# Tuning a nanobody against an Oleomonas cavernae hydrolase-fold protein

An aspartate on a helix, with a leucine beside it and a tyrosine one turn along, marked the site on the target, the alpha/beta hydrolase fold-3 domain-containing protein of Oleomonas cavernae. The binder was a 120-residue nanobody, numbered here sequentially and not by an antibody scheme. All structures and effects came from computation, and none was measured.

Target sequence: MTVIQAAIRPSPLDDDAREGIRVMRHPIERPDGSALDLRAYLPACWGTARPALCRLAAGGAADDRLARRLAALLGCVVVSVDYARGPDGPLPQALDDCYAGLAWLHSQTALLKVDPHRVAVAAPAREGGLALALLRLARRRRVFPIVCALRIETLDDLQSL

Starting nanobody: QVQLQESGGGLVQAGGSLRLSCAASGSISSILAMGWYRQAPGKQRELLASIFSFGLTDYADSVKDRFTISRDNAKNTVYLQINSLKPEDTAVYYCNSLTLNRSYRQYDYWGQGTQVTVSS

This is the structural model for those sequences.
Amino acid sequence: MTVIQAAIRPSPLDDDAREGIRVMRHPIERPDGSALDLRAYLPACWGTARPALCRLAAGGAADDRLARRLAALLGCVVVSVDYARGPDGPLPQALDDCYAGLAWLHSQTALLKVDPHRVAVAAPAREGGLALALLRLARRRRVFPIVCALRIETLDDLQSL
Amino acid sequence: QVQLQESGGGLVQAGGSLRLSCAASGSISSILAMGWYRQAPGKQRELLASIFSFGLTDYADSVKDRFTISRDNAKNTVYLQINSLKPEDTAVYYCNSLTLNRSYRQYDYWGQGTQVTVSS
């Protein structure tokens, strides 16, 4: 049994469905006054109780394209968390950013039409440590459930499918 | 490394209130969250309340209508207001900081504890 398959039911859409992805931006203020950028990618499918991915991503055009493709191909809401990073990778407080993004996603499940019990964390392999730390924190706190962590790499991996 | 100093415990009659304080020092930039636990004799330590750097708070169901956690960032101090105290709240109350190392491993630092005794 794969928890990933059970938590995020694939609902592939054709290529035209990717053009209907709606994007909602929601900045939140960090304690130091800087902004944490959250982006919600809403698939065109019309159901309720959809799965969601809390995606740990740095933003930018490539990350935006991957998020849109994930939303379209999986039929899920994707929330990209643009956590704090420096030239050499995530800053020490990146986990604070990720937890705040997860909390935001759970506060918006009714609006986003997300099943709060079908939320997973997604990250590239490089950010696996941060993703596992978020999963462990969420399970320790038991306030914002995460069913699993997914390793999702690049658009090239998705295109080869 | 983080050092935590609790204060504000004592003896109080049922129905009364106390305000516990916890001052943090040392490597405070590594703190993800601060919180309060308690441990009664013969029981396991239980989490009561926590506060994260974004101001998110959570509470154990047993205390959420009676206890309030707050933070003074200028003083690096976290408070627990404990109201409507009952004899079953008698315990040693511990301040906790949840910190991360560079590998995102989570570590707890603890104060020495402050006794709260609620008389009937």

That aspartate, D96, shared its helix with the target's L95, Y99 and A103. A second helical stretch carried A133, L137, R140 and R141. The nanobody's CDR2 lay mainly along the first, its CDR3 mainly along the second, and its CDR1 touched both. Every swap below was made in the nanobody, on the running best.

## S53W

S53 in CDR2 hydrogen-bonded to the target's D96. With tryptophan there, the design ranked worse than the start and was dropped. It could not be placed reliably, perhaps because a bulky ring suited the carboxylate less than a hydroxyl did.

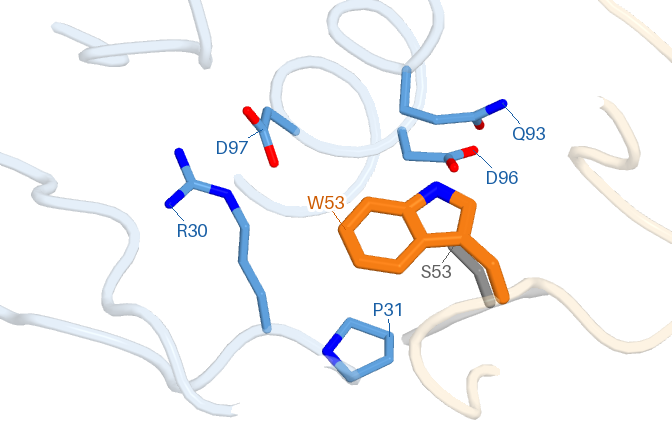
S53W laid onto the earlier pose near target R30, P31, D96 and D97, with the old side chain gray, the new one orange and target residues blue. Here and below, any dashes link polar atoms that lie close in one sampled model; the text follows the consensus of the predictions, so the two can differ.

## S30G, L32G, Y104E and R105Y

L32 in CDR1 rested on the target's L95, D96 and L137, and Y104 in CDR3 on its P90, L130 and A133. Nanobody S30 and R105 had no consistent partners. Predicted affinity was lower, so the start remained the running best. No dependable binding mode emerged. Removing hydrophobic side chains was a plausible cause, though the swaps could not be separated.

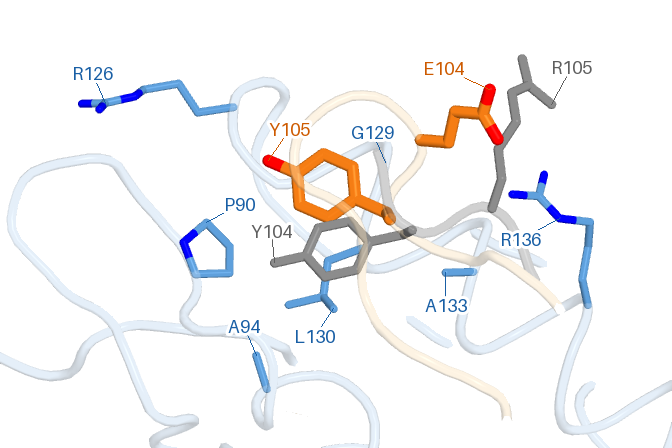
Y104E and R105Y with target P90, R126, L130, A133 and R136.

## F54L, D58E, L100V and Q106Y

In CDR2, F54 lay against the target's I28, R30, P31, L36, D96, D97 and A100, while D58 touched V143. In CDR3, L100 met the target's L95, and Q106 hydrogen-bonded to the backbone of A133. The combination was expected to enhance affinity greatly and became the running best.

E58 kept V143, packed against and hydrogen-bonded to Y99, and formed a salt bridge with R141. Y106 kept the backbone bond and added packing on L95 and L137. V100 still touched L95, but L32 no longer did, and L54 retained only D96. Glutamate's longer reach and tyrosine's ring may have outweighed those losses, although no swap could be credited alone.

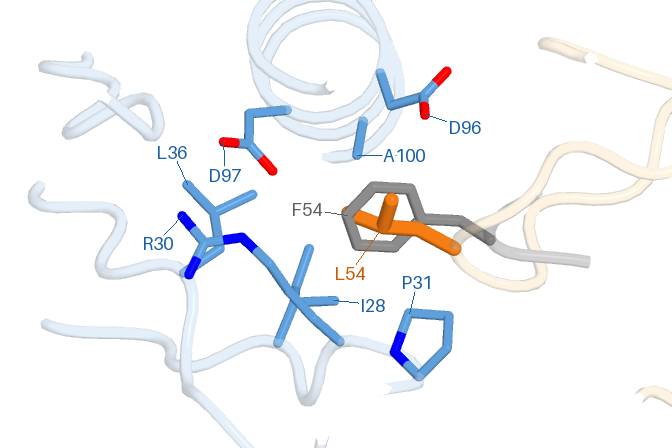
F54L with target I28, R30, P31, L36, D96, D97 and A100.

## S53R

Arginine replaced the CDR2 serine that had hydrogen-bonded to the target's D96. The predicted effect was positive, and this design became the running best. R53 packed against D96 and formed a salt bridge with it. Since tryptophan had ranked worse here, the gain probably came from complementary charge on a flexible chain more than from size.

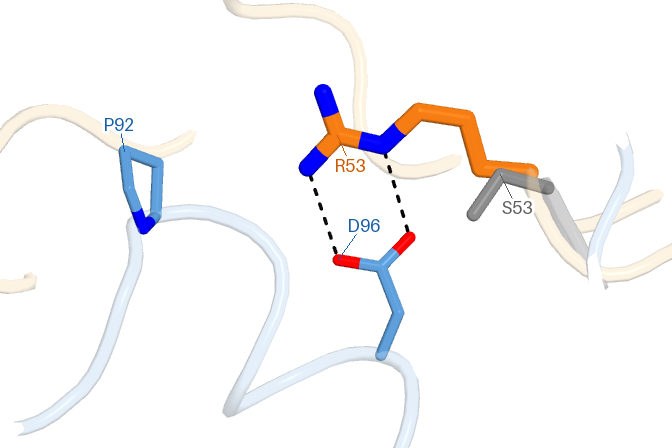
S53R with target P92 and D96.

## F52M

F52 in CDR2 sat against the target's Y99 and R141. Methionine was predicted to be highly damaging and was not kept. M52 held Y99 but lost R141, while nanobody L54 picked up P31. A flat ring probably bridged the tyrosine and the arginine better than a flexible chain could.

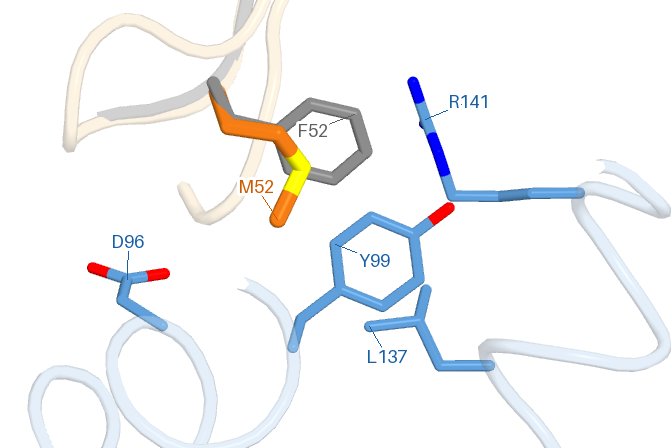
F52M with target D96, Y99, L137 and R141.

## F52W, L56I, Y106V and D108Y

In CDR2, F52 touched the target's Y99 and R141, and L56 its Y99 and A103. In CDR3, Y106 covered L95 and L137 and bonded to the A133 backbone, while D108 paired with R140. This design ranked far worse and was discarded. Its placement was uncertain. A shorter residue at 106, the lost charge at 108 or altered shapes around Y99 could each have contributed.

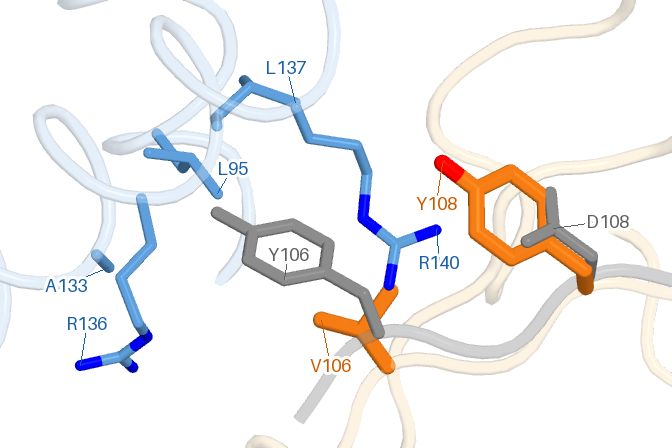
Y106V and D108Y laid onto the earlier pose beside target L95, A133, L137 and R140.

## L98F

L98 in CDR3 leaned on the target's R140. Predicted affinity fell steeply with phenylalanine, so leucine stayed. F98 kept R140 and reached L137, and nanobody L56 gained F144. These added contacts did not explain the decline.

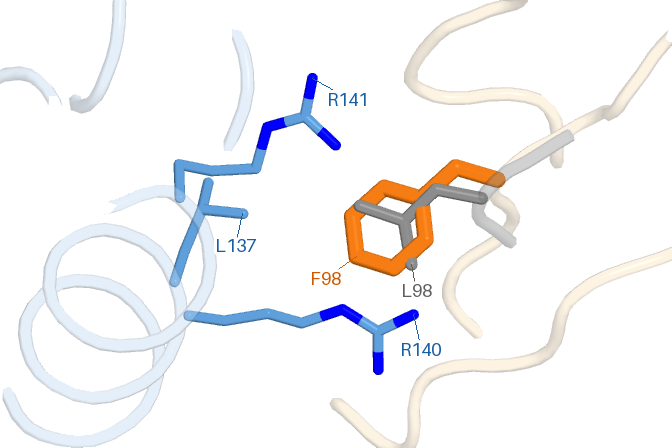
L98F with target L137, R140 and R141.

## F52Q, R53K, L98V and Y106R

In CDR2, F52 had contacted the target's Y99 and R141, and R53 its D96. In CDR3, L98 had met R140, and Y106 had met L95, A133 and L137. The swaps were expected to reduce affinity sharply and were set aside. The model settled on no clear arrangement. Lysine preserved the charge at 53, but the aromatic rings were gone, and R106 may have been unwelcome near the target's arginines.

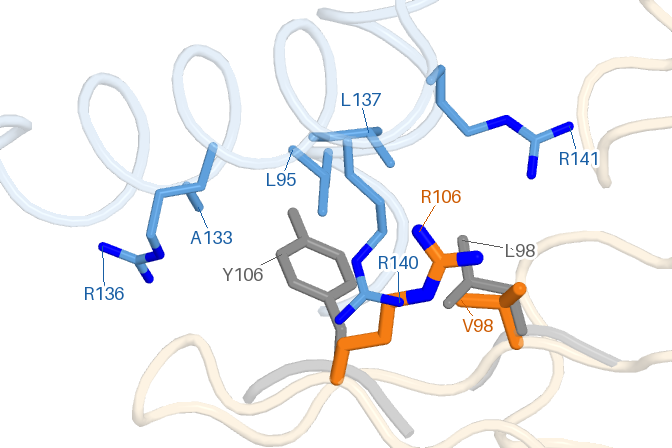
Y106R and L98V laid onto the earlier pose beside target L95, R136, L137, R140 and R141.

## S50T, F52Y, L54N and E58I

These swaps all fell in CDR2. S50 hydrogen-bonded to the target's R141, F52 lay on Y99 and R141, L54 now touched R30 and D96, and E58 engaged Y99, R141 and V143. The predicted effect was strongly negative, leaving the running best unchanged. No trustworthy complex was obtained. Isoleucine could not supply E58's salt bridge or hydrogen bond, which was one possible cause among several.

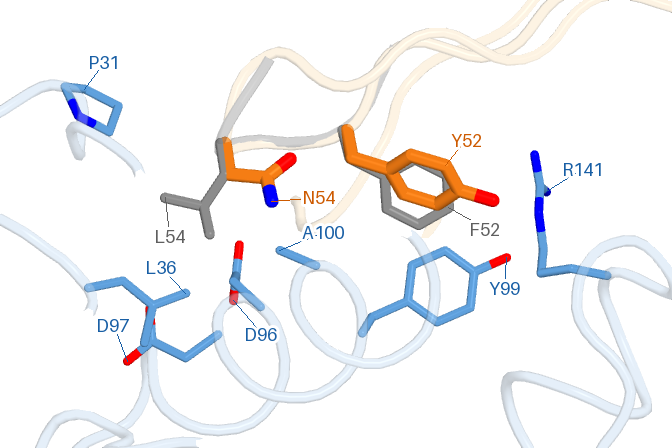
L54N and F52Y laid onto the earlier pose beside target D96, Y99, A100 and R141.

## L32F, L98K, Y106K and D108N

L32 in CDR1 touched the target's D96 and L137. In CDR3, L98 and D108 met R140, while Y106 met L95, A133 and L137. The design ranked much worse and went no further.

The nanobody was modelled in a different position. F32 touched the target's L73, and K98, K106 and N108 gathered on L13. K106 also paired with E19, and backbone hydrogen bonds linked K106 to L13 and N108 to S11. A more positive CDR3 may have been repelled from the original arginine-rich surface.

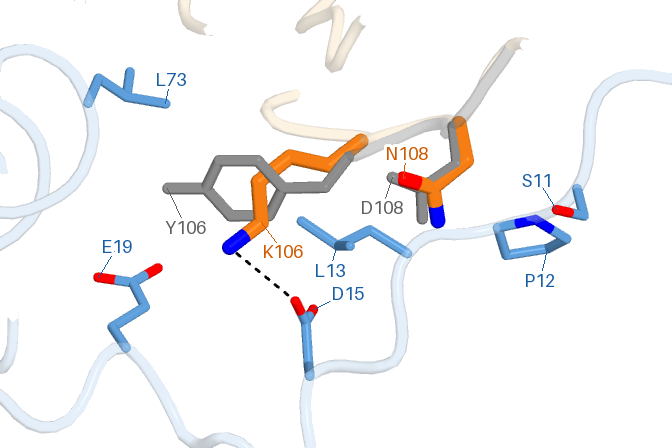
Y106K and D108N, with the old binder laid onto the new pose, beside target S11, L13, E19 and L73.

## L54H

L54 in CDR2 rested against the target's R30 and D96. With histidine, predicted affinity was much lower, and leucine was retained. H54 hydrogen-bonded to D96 and packed on D96 and A100, and nanobody L56 gained F144. However, R53 lost its salt bridge, which suggested that histidine competed with it for the same carboxylate.

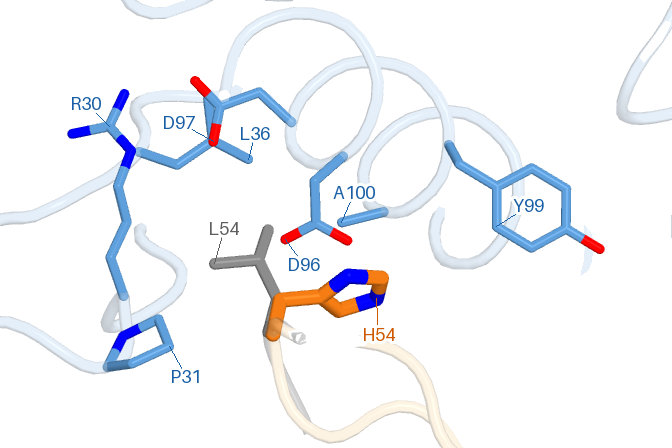
L54H with target R30, D96, D97 and A100.

## L32N, L54A, L98F and D108S

L32 in CDR1 had touched the target's D96 and L137, and L54 in CDR2 its R30 and D96. L98 and D108 in CDR3 had both met R140. Together the swaps were predicted to be severely damaging, and none was carried forward. The binding mode was unresolved. L98F had already ranked far worse alone, so the result said little about the others.

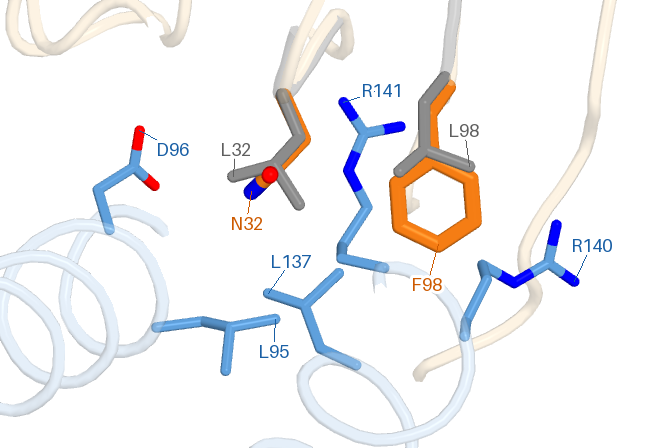
L98F and L32N laid onto the earlier pose beside target D96, L137, R140 and R141.

## S50Y

The small hydroxyl of S50 in CDR2 hydrogen-bonded to the target's R141. Tyrosine ranked far below the running best and was dropped. Y50 packed on R141 without that bond, while nanobody L32 regained L95 and L56 reached F144. The extra packing apparently did not make up for losing a compact polar partner.

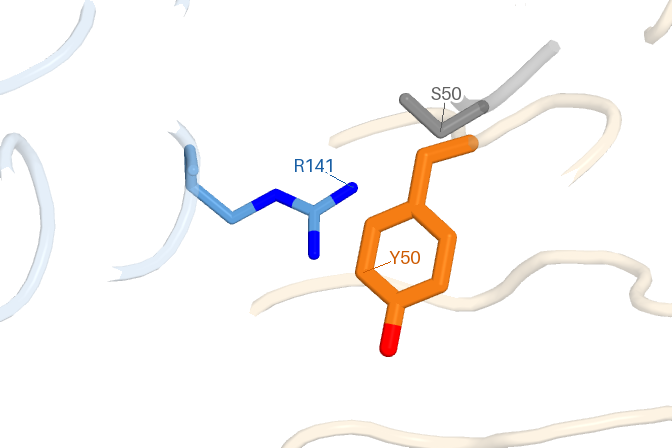
S50Y with target R141.

## S50E

Glutamate was next placed at the same CDR2 serine, the hydrogen-bond partner of the target's R141. It was expected to reduce affinity substantially, so serine stayed. E50 packed on R141 and formed a salt bridge with it, but F52 lost its contact with that arginine and E58 lost its own bridge. As with tyrosine, a larger side chain seemed to fit poorly, here displacing existing interactions.

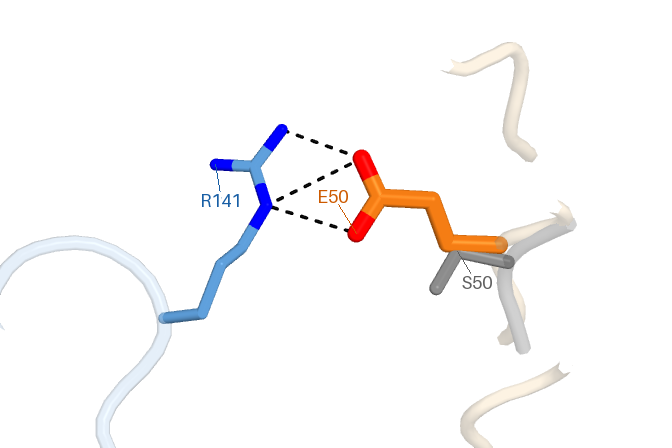
S50E with target R141.

## L32G

L32 in CDR1 spanned the target's D96 and L137. The predicted effect of glycine was heavily negative, and the running best stood. The nanobody could no longer be positioned with confidence. Glycine probably left a gap between the helices and may have loosened the loop, which could also have hurt the earlier combination containing L32G.

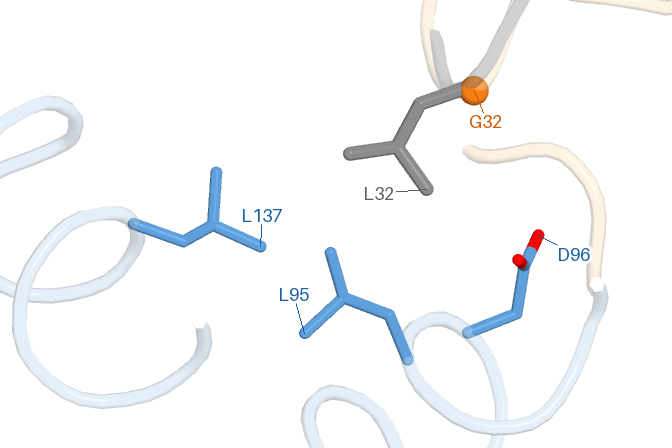
L32G laid onto the earlier pose beside target L95, D96 and L137.

## Y104G

Y104 in CDR3 lay over the target's G129, L130 and A133, and its backbone hydrogen-bonded to R136. Predicted affinity dropped markedly with glycine, and the swap was not adopted. No reliable docked structure resulted. The small glycine and alanine on this helix probably offered a flat surface that needed a broad side chain to cover it.

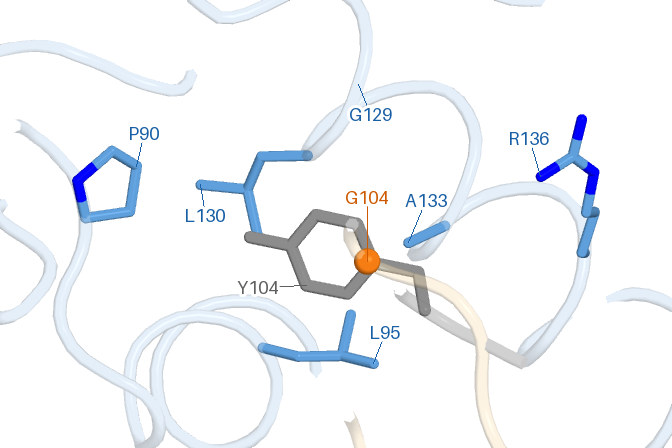
Y104G with target P90, G129, L130, A133 and R136.

## The design with S53R, F54L, D58E, L100V and Q106Y

The best design overall carried these five swaps. It ranked far better than the start, and its interface was predicted with confidence.

Final nanobody: QVQLQESGGGLVQAGGSLRLSCAASGSISSILAMGWYRQAPGKQRELLASIFRLGLTEYADSVKDRFTISRDNAKNTVYLQINSLKPEDTAVYYCNSLTVNRSYRYYDYWGQGTQVTVSS

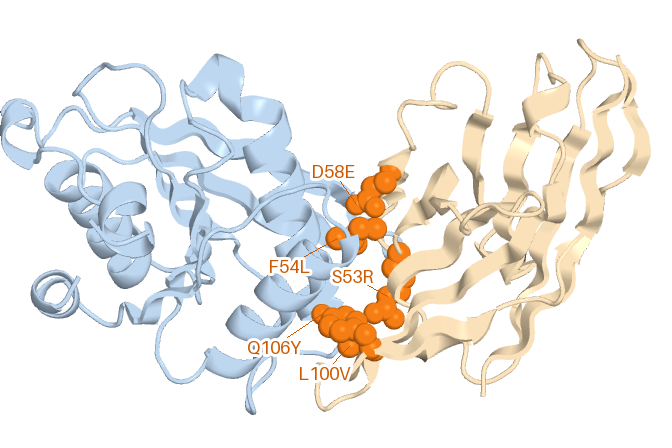
The whole final complex, with the target pale blue, the nanobody pale orange and side chains that differ from the start as orange spheres.

## What the predictions favored

The predictions favored a fitted set of partners for each charged target residue. D96 was best served by arginine at nanobody position 53, with a nonpolar leucine at 54. R141 was best served by a small serine at 50, phenylalanine at 52 and glutamate at 58, the latter two also engaging Y99. R140 was met by leucine at 98 and aspartate at 108.

On the nonpolar surfaces, the favored design placed L32 against the target's L137, L56 against Y99 and A103, Y104 over G129, L130 and A133, and Y106 across L95 and L137. Single swaps supported the choices at 32, 50, 52, 53, 54, 98 and 104. Positions 56, 58, 100, 106 and 108 changed only in combinations, so their preferences were less certain.

The predictions argued against glycine at 32 or 104, methionine at 52, tryptophan at 53, phenylalanine at 98 and larger residues at 50. They also disfavored new polar groups that competed for D96 or R141. On this site, an added contact was a poor guide to predicted affinity, especially when it cost a neighbor its salt bridge.